Student: The target is NAD(P)H-dependent oxidoreductase subunit E from Brevundimonas sp.

Target sequence: MGRKDRPIERPGVQADPIYAAAVDRLKATLGIDRGMLLPWLHAVQAEFGYIDDRIVPVVADALNLSRADVHGVVTFYHDFRRQPA

Starting minibinder sequence: SIKEEFKRLVEIKKEKFLNAKTEEEKIKVLKEFIKDLGFSKKAREKMEKKAEKFAKNIVKLLEEGGSPRQARLIVDSALNYIPLERLKELAQ

Structure prediction before any mutation:
């Protein structure tokens, strides 16, 4: 880390503070092991009602997965909604 | 602790599941996992039905050319999720 303080803003990934805050809570409660992806996705759906495409990059970054990895898991299960009702 | 024991079970059963050669053996591994986590009989029956569907879908994914890496991620994720349901049951 080149400085002790970091810029708050990040391109694209941090444009929606609601998703950034949710991901920060999930890091603290569930950890960042990529094997926790399904618990993460269930928690996201419980909070927001569906898996918004906009959170996928944020989750992927947090767990050090590709967007395709996260998308693949979301689409594998019948339990996840991709759109609001 | 029970959380550490559940993490140990996840790692053991994940490898057993992935190494099992048939759909039937994969189902057996998941049923063993659910039993070892200590779910009640009523909860186990519901979860075992889901486990059968899950194992069938993993076999289908691999037969249809899905990558072993993708299958491993999906299996790892599922097996880490199931113990959370057990921990919720214990907290009641």
């Amino acid at each position: 880390m080149g400085r002790k303080d970091r810029p708050i803003e990040r391109p694209g990934v941090q444009a929606d503070p609601i998703y950034a805050a949710a991901v920060d809570r999930l890091k603290a409660t569930l950890g960042i092991d990529r094997g926790m992806l399904l618990p993460w996705l269930h928690a996201v759906q419980a909070e927001f009602g569906y898996i918004d495409d906009r959170i996928v990059p944020v989750v992927a970054d947090a767990l050090n997965l590709s967007r395709a990895d996260v998308h693949g898991v979301v689409t594998f299960y019948h339990d996840f909604r991709r759109q609001p009702a | 602790s029970i959380k550490e024991e559940f993490k140990r079970l996840v790692e053991i059963k994940k490898e057993k599941f992935l190494n099992a050669k048939t759909e039937e053996e994969k189902i057996k591994v998941l049923k063993e996992f659910i039993k070892d986590l200590g779910f009640s009989k009523k909860a186990r029956e519901k979860m075992e039905k889901k486990a059968e569907k899950f194992a069938k879908n993993i076999v289908k994914l691999l037969e249809e050319g899905g990558s072993p890496r993708q299958a491993r991620l999906i299996v790892d994720s599922a097996l880490n999720y199931i113990p959370l349901e057990r921990l919720k049951e214990l907290a009641q």

Tutor: Every structure and binding effect we discuss is a computed prediction, not an experimental finding.

Student: Is the binder's Ile74Thr variant likely to gain or lose affinity for the target?

Tutor: It is predicted to lose affinity. Ile74, on binder helix 4, rests against the target's Phe76 and Tyr77 and makes a backbone hydrogen bond to that tyrosine. With threonine, no reliable bound arrangement emerges. A smaller, polar side chain probably suits these aromatic neighbours poorly. The starting design remains our baseline.

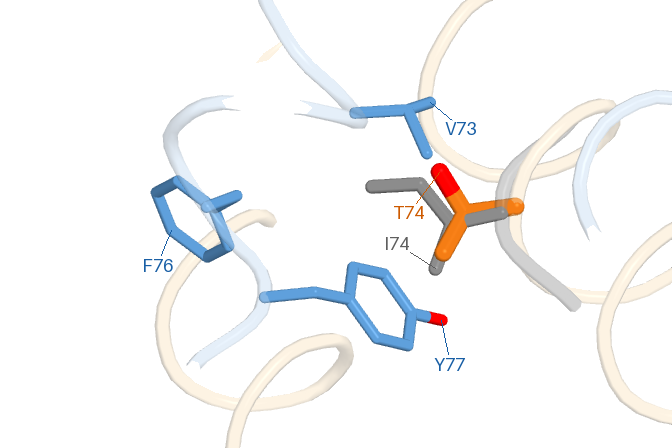
Ile74Thr beside target Val73, Phe76 and Tyr77, with the old side chain gray, the new one orange and target residues blue. These views use one predicted model apiece and draw its polar contacts as dashes; only those that persist from model to model count as bonds in the text.

Student: Would you classify Tyr81Trp as affinity-enhancing, affinity-reducing or neutral?

Tutor: Neutral, by prediction, so the baseline stays. On helix 4, Tyr81 lies against the target's Leu38, Pro39 and His42. Tryptophan keeps the proline and histidine contacts but loses the leucine. An unfavourable approach between binder Asp76 and target Asp33 also disappears, so small gains and losses may cancel.

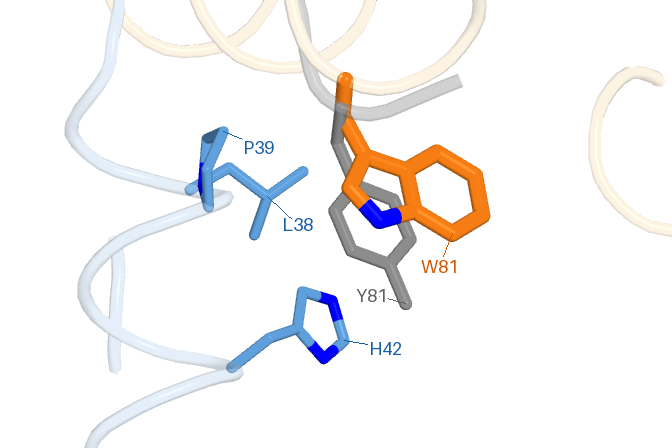
Tyr81Trp with target Leu38, Pro39 and His42.

Student: How does Leu73Tyr compare with the baseline in affinity?

Tutor: Its predicted affinity falls short. Leu73, also on helix 4, nestles among the target's Leu37, Leu65, Asp69 and Val73. The tyrosine variant cannot be placed on the target with confidence, so I can only infer that this mostly aliphatic patch has trouble accommodating a bulky, hydroxyl-tipped ring.

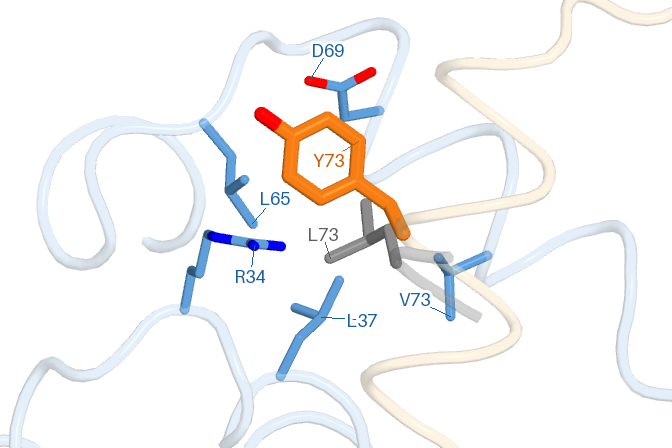
Leu73Tyr with target Arg34, Leu37, Leu65, Asp69 and Val73.

Student: True or false: Asn57His changes binding very little.

Tutor: False; modelled binding deteriorates. Asn57 sits on binder helix 3, against the target's Phe76. Histidine can pair well with aromatic rings, but here it leaves the binding mode uncertain. Its larger ring may not fit where the compact amide does.

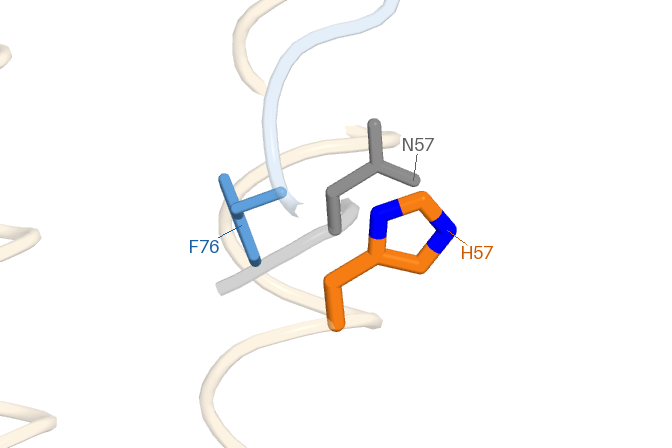
Asn57His beside target Phe76.

Student: What is your verdict on Leu84Gly: a help, a hindrance or neither?

Tutor: A predicted hindrance. Leu84 on helix 4 covers the target's Pro39, and the glycine variant yields no dependable complex. Glycine removes the nonpolar side chain and tends to loosen helices, and either effect could contribute.

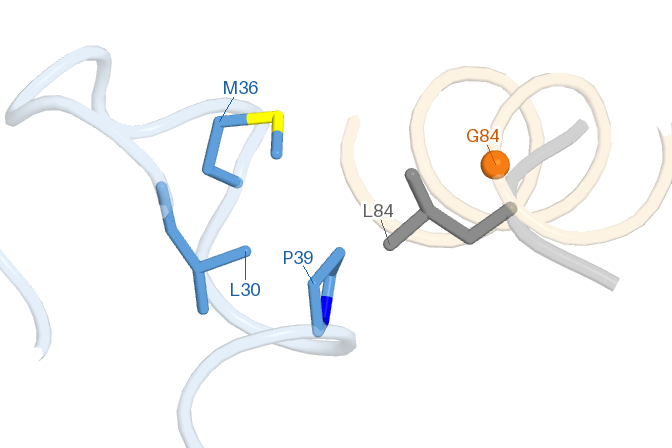
Leu84Gly with target Leu30, Met36 and Pro39.

Student: For Phe54Val, which way does binding move, if at all?

Tutor: Downward, in the prediction. Phe54 reaches from helix 3 to the target's Phe76 and Tyr77, forming an aromatic cluster. With valine, the binder's placement is in doubt. The short, branched side chain presumably cannot span the distance to those rings.

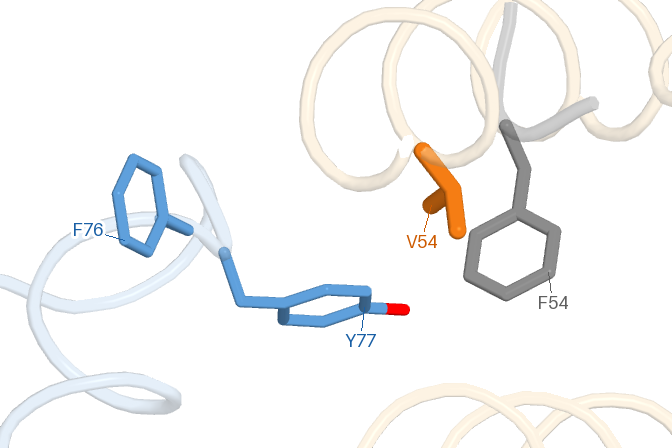
Phe54Val beside target Phe76 and Tyr77.

Student: Is Gln70Asn likely to gain or lose affinity?

Tutor: Likely neither; computed affinity holds, and the baseline is unchanged. Gln70 on helix 4 only grazes the target's Gly72. Asparagine brushes target Asp69, Gly72 and Val73 just as lightly, so shortening this peripheral amide seems to matter little.

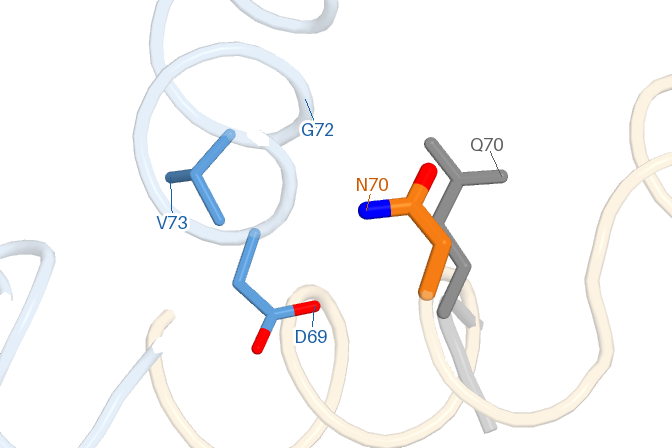
Gln70Asn with target Asp69, Gly72 and Val73.

Student: How would you classify Ala78His: enhancing, reducing or neutral?

Tutor: Strongly affinity-enhancing, as modelled. Ala78 on helix 4 scarcely reaches the target's Leu38 and Tyr77, whereas histidine forms a hydrogen bond to that tyrosine. It appears to fill underused space while supplying a polar partner. His78 is carried forward in the new baseline.

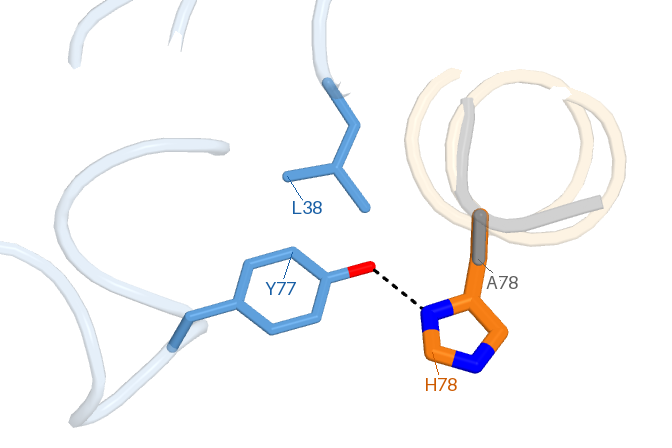
Ala78His beside target Leu38 and Tyr77.

Student: How does Tyr81Lys measure up against that baseline?

Tutor: It falls far short in predicted affinity. Lysine still meets the target's Leu38, Pro39 and His42, as tyrosine does, so the contacts alone do not explain the loss. Perhaps a flexible, charged chain covers this surface less well than a broad ring.

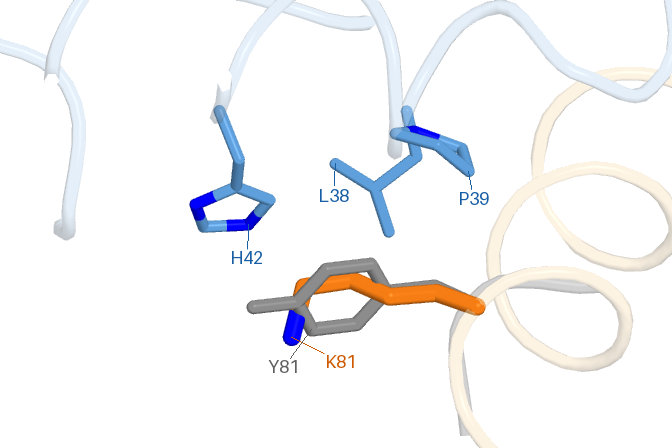
Tyr81Lys with target Leu38, Pro39 and His42.

Student: True or false: His78Phe makes little difference to binding.

Tutor: False; predicted binding deteriorates sharply. Phenylalanine gives up histidine's hydrogen bond to target Tyr77 and only skims that residue and target Leu38. Binder Ile74 regains a backbone hydrogen bond to the tyrosine, without rescuing the variant. This suggests that histidine's polar nitrogens matter, and that a ring alone is insufficient.

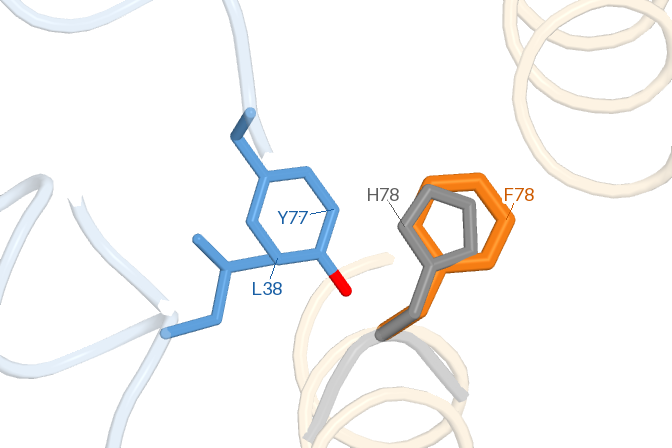
His78Phe beside target Leu38 and Tyr77.

Student: Is Leu73Asn a help, a hindrance or neither?

Tutor: A major hindrance, by prediction. In this baseline, Leu73 touches the target's Leu65, Asp69 and Val73; asparagine retains only the aspartate. Binder Asn80 also loses its hydrogen bond to the backbone of target Gly35 and its contact with target Met36. Binder Ile74 and Leu84 pick up contacts, but these apparently cannot make up for the losses.

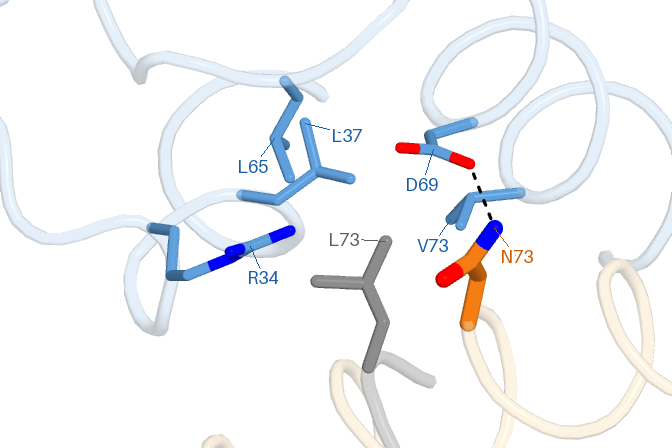
Leu73Asn with target Arg34, Leu37, Leu65, Asp69 and Val73.

Student: In which direction, if any, does Ile74Val shift binding?

Tutor: Steeply downward, as computed. Ile74 now leans on target Phe76, while valine touches target Val73, Phe76 and Tyr77. Binder Gln70 even adds a hydrogen bond to the backbone of target Gly72. These contacts do not account for the decline, though both smaller replacements, threonine and valine, fare worse than isoleucine.

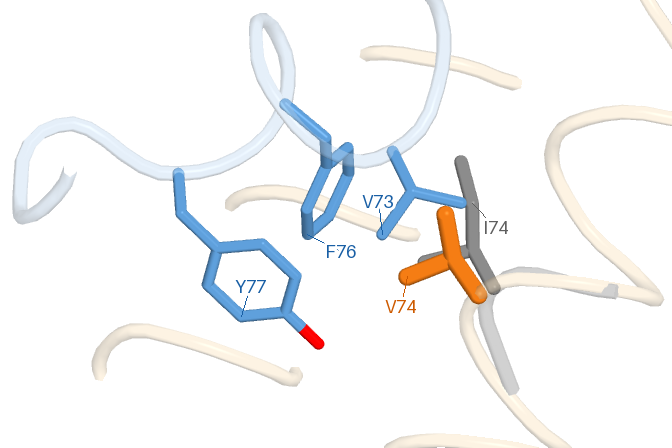
Ile74Val with target Val73, Phe76 and Tyr77.

Student: On the current baseline, is Tyr81Trp likely to gain or lose affinity?

Tutor: It is expected to gain affinity, and Trp81 joins His78 in the baseline. This time tryptophan keeps all of tyrosine's target partners, Leu38, Pro39 and His42, although binder Asn80 stops packing against target Gly35. The larger ring may cover the patch more fully. The same mutation is neutral alongside Ala78, so His78, about a helical turn away, may help it settle.

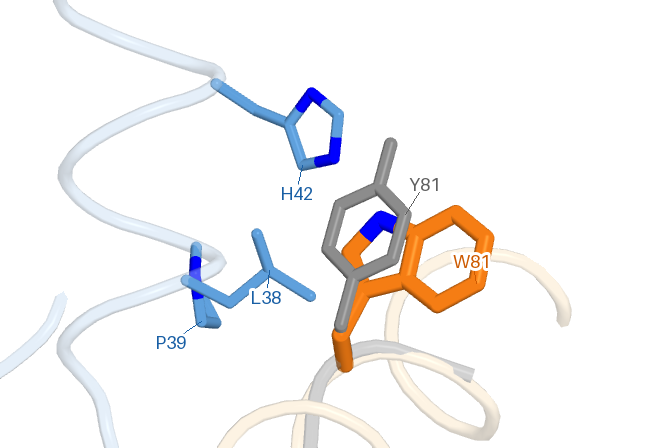
Tyr81Trp with target Leu38, Pro39 and His42.

Student: Does Leu73Thr count as enhancing, reducing or neutral?

Tutor: Strongly affinity-reducing, in the prediction. Threonine keeps leucine's contact with target Asp69 but loses target Leu65 and Val73, just as asparagine does. Binder Ser77 also loses a hydrogen bond to the backbone of target Leu37. Despite some added packing elsewhere, a short polar residue seems unable to serve this hydrophobic patch.

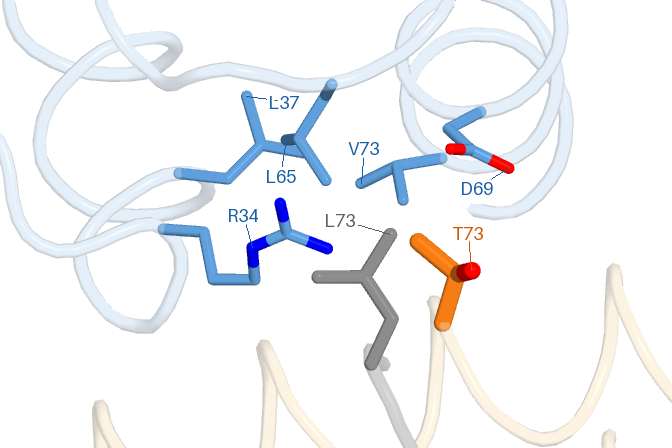
Leu73Thr with target Arg34, Leu37, Leu65, Asp69 and Val73.

Student: How does Leu84Ile compare with the baseline?

Tutor: It matches closely in modelled affinity, so leucine stays. Both isomers rest on the target's Pro39. Taken with the glycine variant, this suggests that the position needs nonpolar bulk but tolerates different branching.

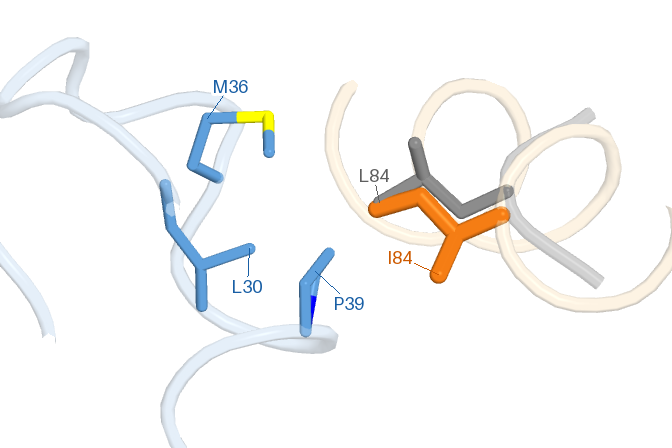
Leu84Ile with target Leu30, Met36 and Pro39.

Student: True or false: Gln70Ile leaves binding much as it is.

Tutor: False; computed binding drops a long way. Glutamine's glancing touch on target Gly72 gives way to isoleucine pressing on target Asp69, while binder Ile74 gains contact with target Tyr77. One possible cost is that a greasy side chain screens the charged aspartate from water without offering a hydrogen bond, which either amide could supply.

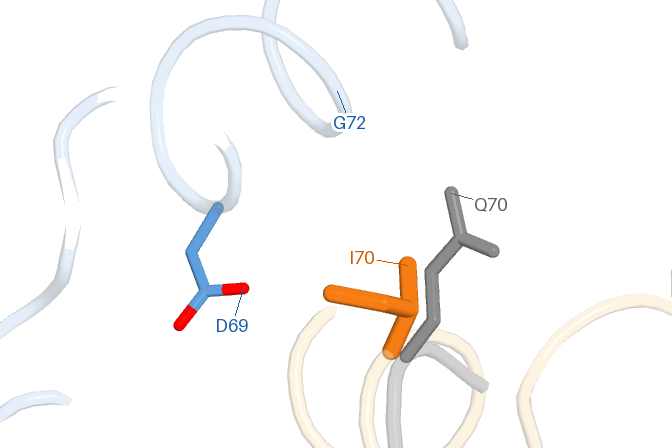
Gln70Ile beside target Asp69 and Gly72.

Student: And your verdict on Phe54Tyr: help, hindrance or neither?

Tutor: A large predicted hindrance. Tyrosine keeps phenylalanine's contacts with target Phe76 and Tyr77, but binder Ile58 loses its hold on target Phe76. New contacts appear elsewhere, including a hydrogen bond between binder Trp81 and target His42, so the explanation is incomplete. The added hydroxyl may disturb a snug aromatic cluster.

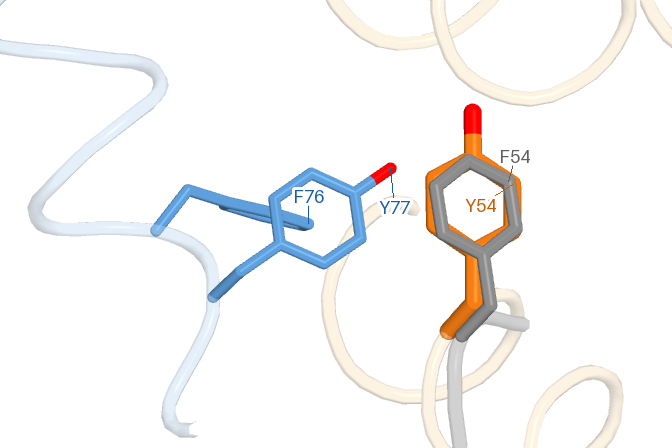
Phe54Tyr beside target Phe76 and Tyr77.

Student: For Leu61Tyr, what is the direction of any change in binding?

Tutor: No clear change is predicted, and the mutation is not kept. Leu61 on helix 3 contacts the target's Phe76, and so does tyrosine. Binder Gln70 and Ser77 gain hydrogen bonds to the backbones of target Asp69 and Gly35, respectively, without evident benefit. This position seems to have room for a larger side chain.

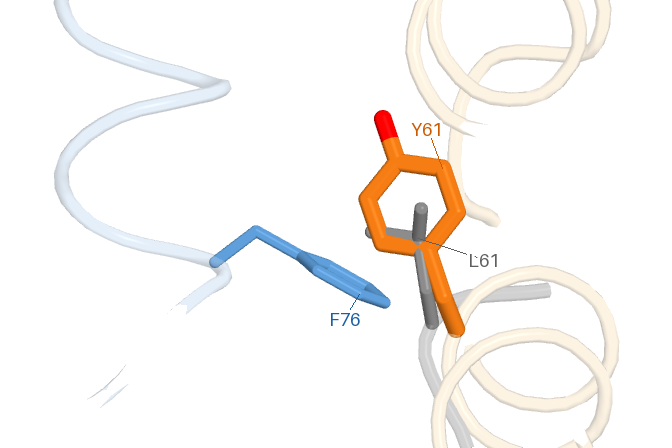
Leu61Tyr beside target Phe76.

Student: Which design comes out best overall?

Tutor: The one carrying Ala78His and Tyr81Trp. It is predicted to bind far better than the starting design, and its interface is modelled with confidence.

Final sequence: SIKEEFKRLVEIKKEKFLNAKTEEEKIKVLKEFIKDLGFSKKAREKMEKKAEKFAKNIVKLLEEGGSPRQARLIVDSHLNWIPLERLKELAQ

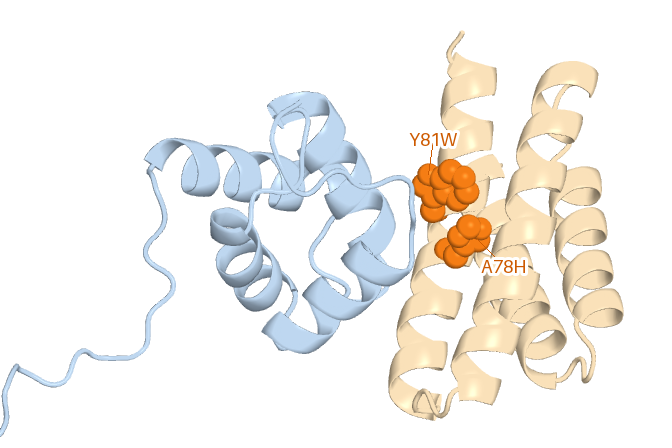
The final complex, with the target pale blue, the binder pale orange and the side chains from Ala78His and Tyr81Trp as orange spheres.

Student: What does this target want from a binder, then?

Tutor: The predictions favour closely fitted nonpolar packing with a few well-placed polar groups. The target's Phe76 is surrounded by binder Phe54, Asn57, Ile58 and Leu61 from helix 3, and Ile74 from helix 4. Among the residues tried, phenylalanine is preferred at 54, asparagine at 57 and isoleucine at 74, while 61 accepts leucine or tyrosine.

Along helix 4, they favour leucine at 73 against target Leu65 and Val73, and histidine at 78 to hydrogen-bond with target Tyr77. With that histidine present, tryptophan does best at 81, over target Leu38, Pro39 and His42. Leucine or isoleucine serves at 84. Binder Arg69 forms a salt bridge with target Asp69, and binder Ser77 and Asn80 hydrogen-bond to the target's backbone, though no variant tests these residues directly.

The predictions argue against shrinking binder positions 54, 74 or 84, adding a hydroxyl at 54, or putting tyrosine or a short polar residue at 73. They also disfavour histidine at 57, isoleucine at 70, phenylalanine at 78 and lysine at 81. Extra contacts alone do not ensure better predicted binding; each side chain's shape and polarity need to suit the patch it faces.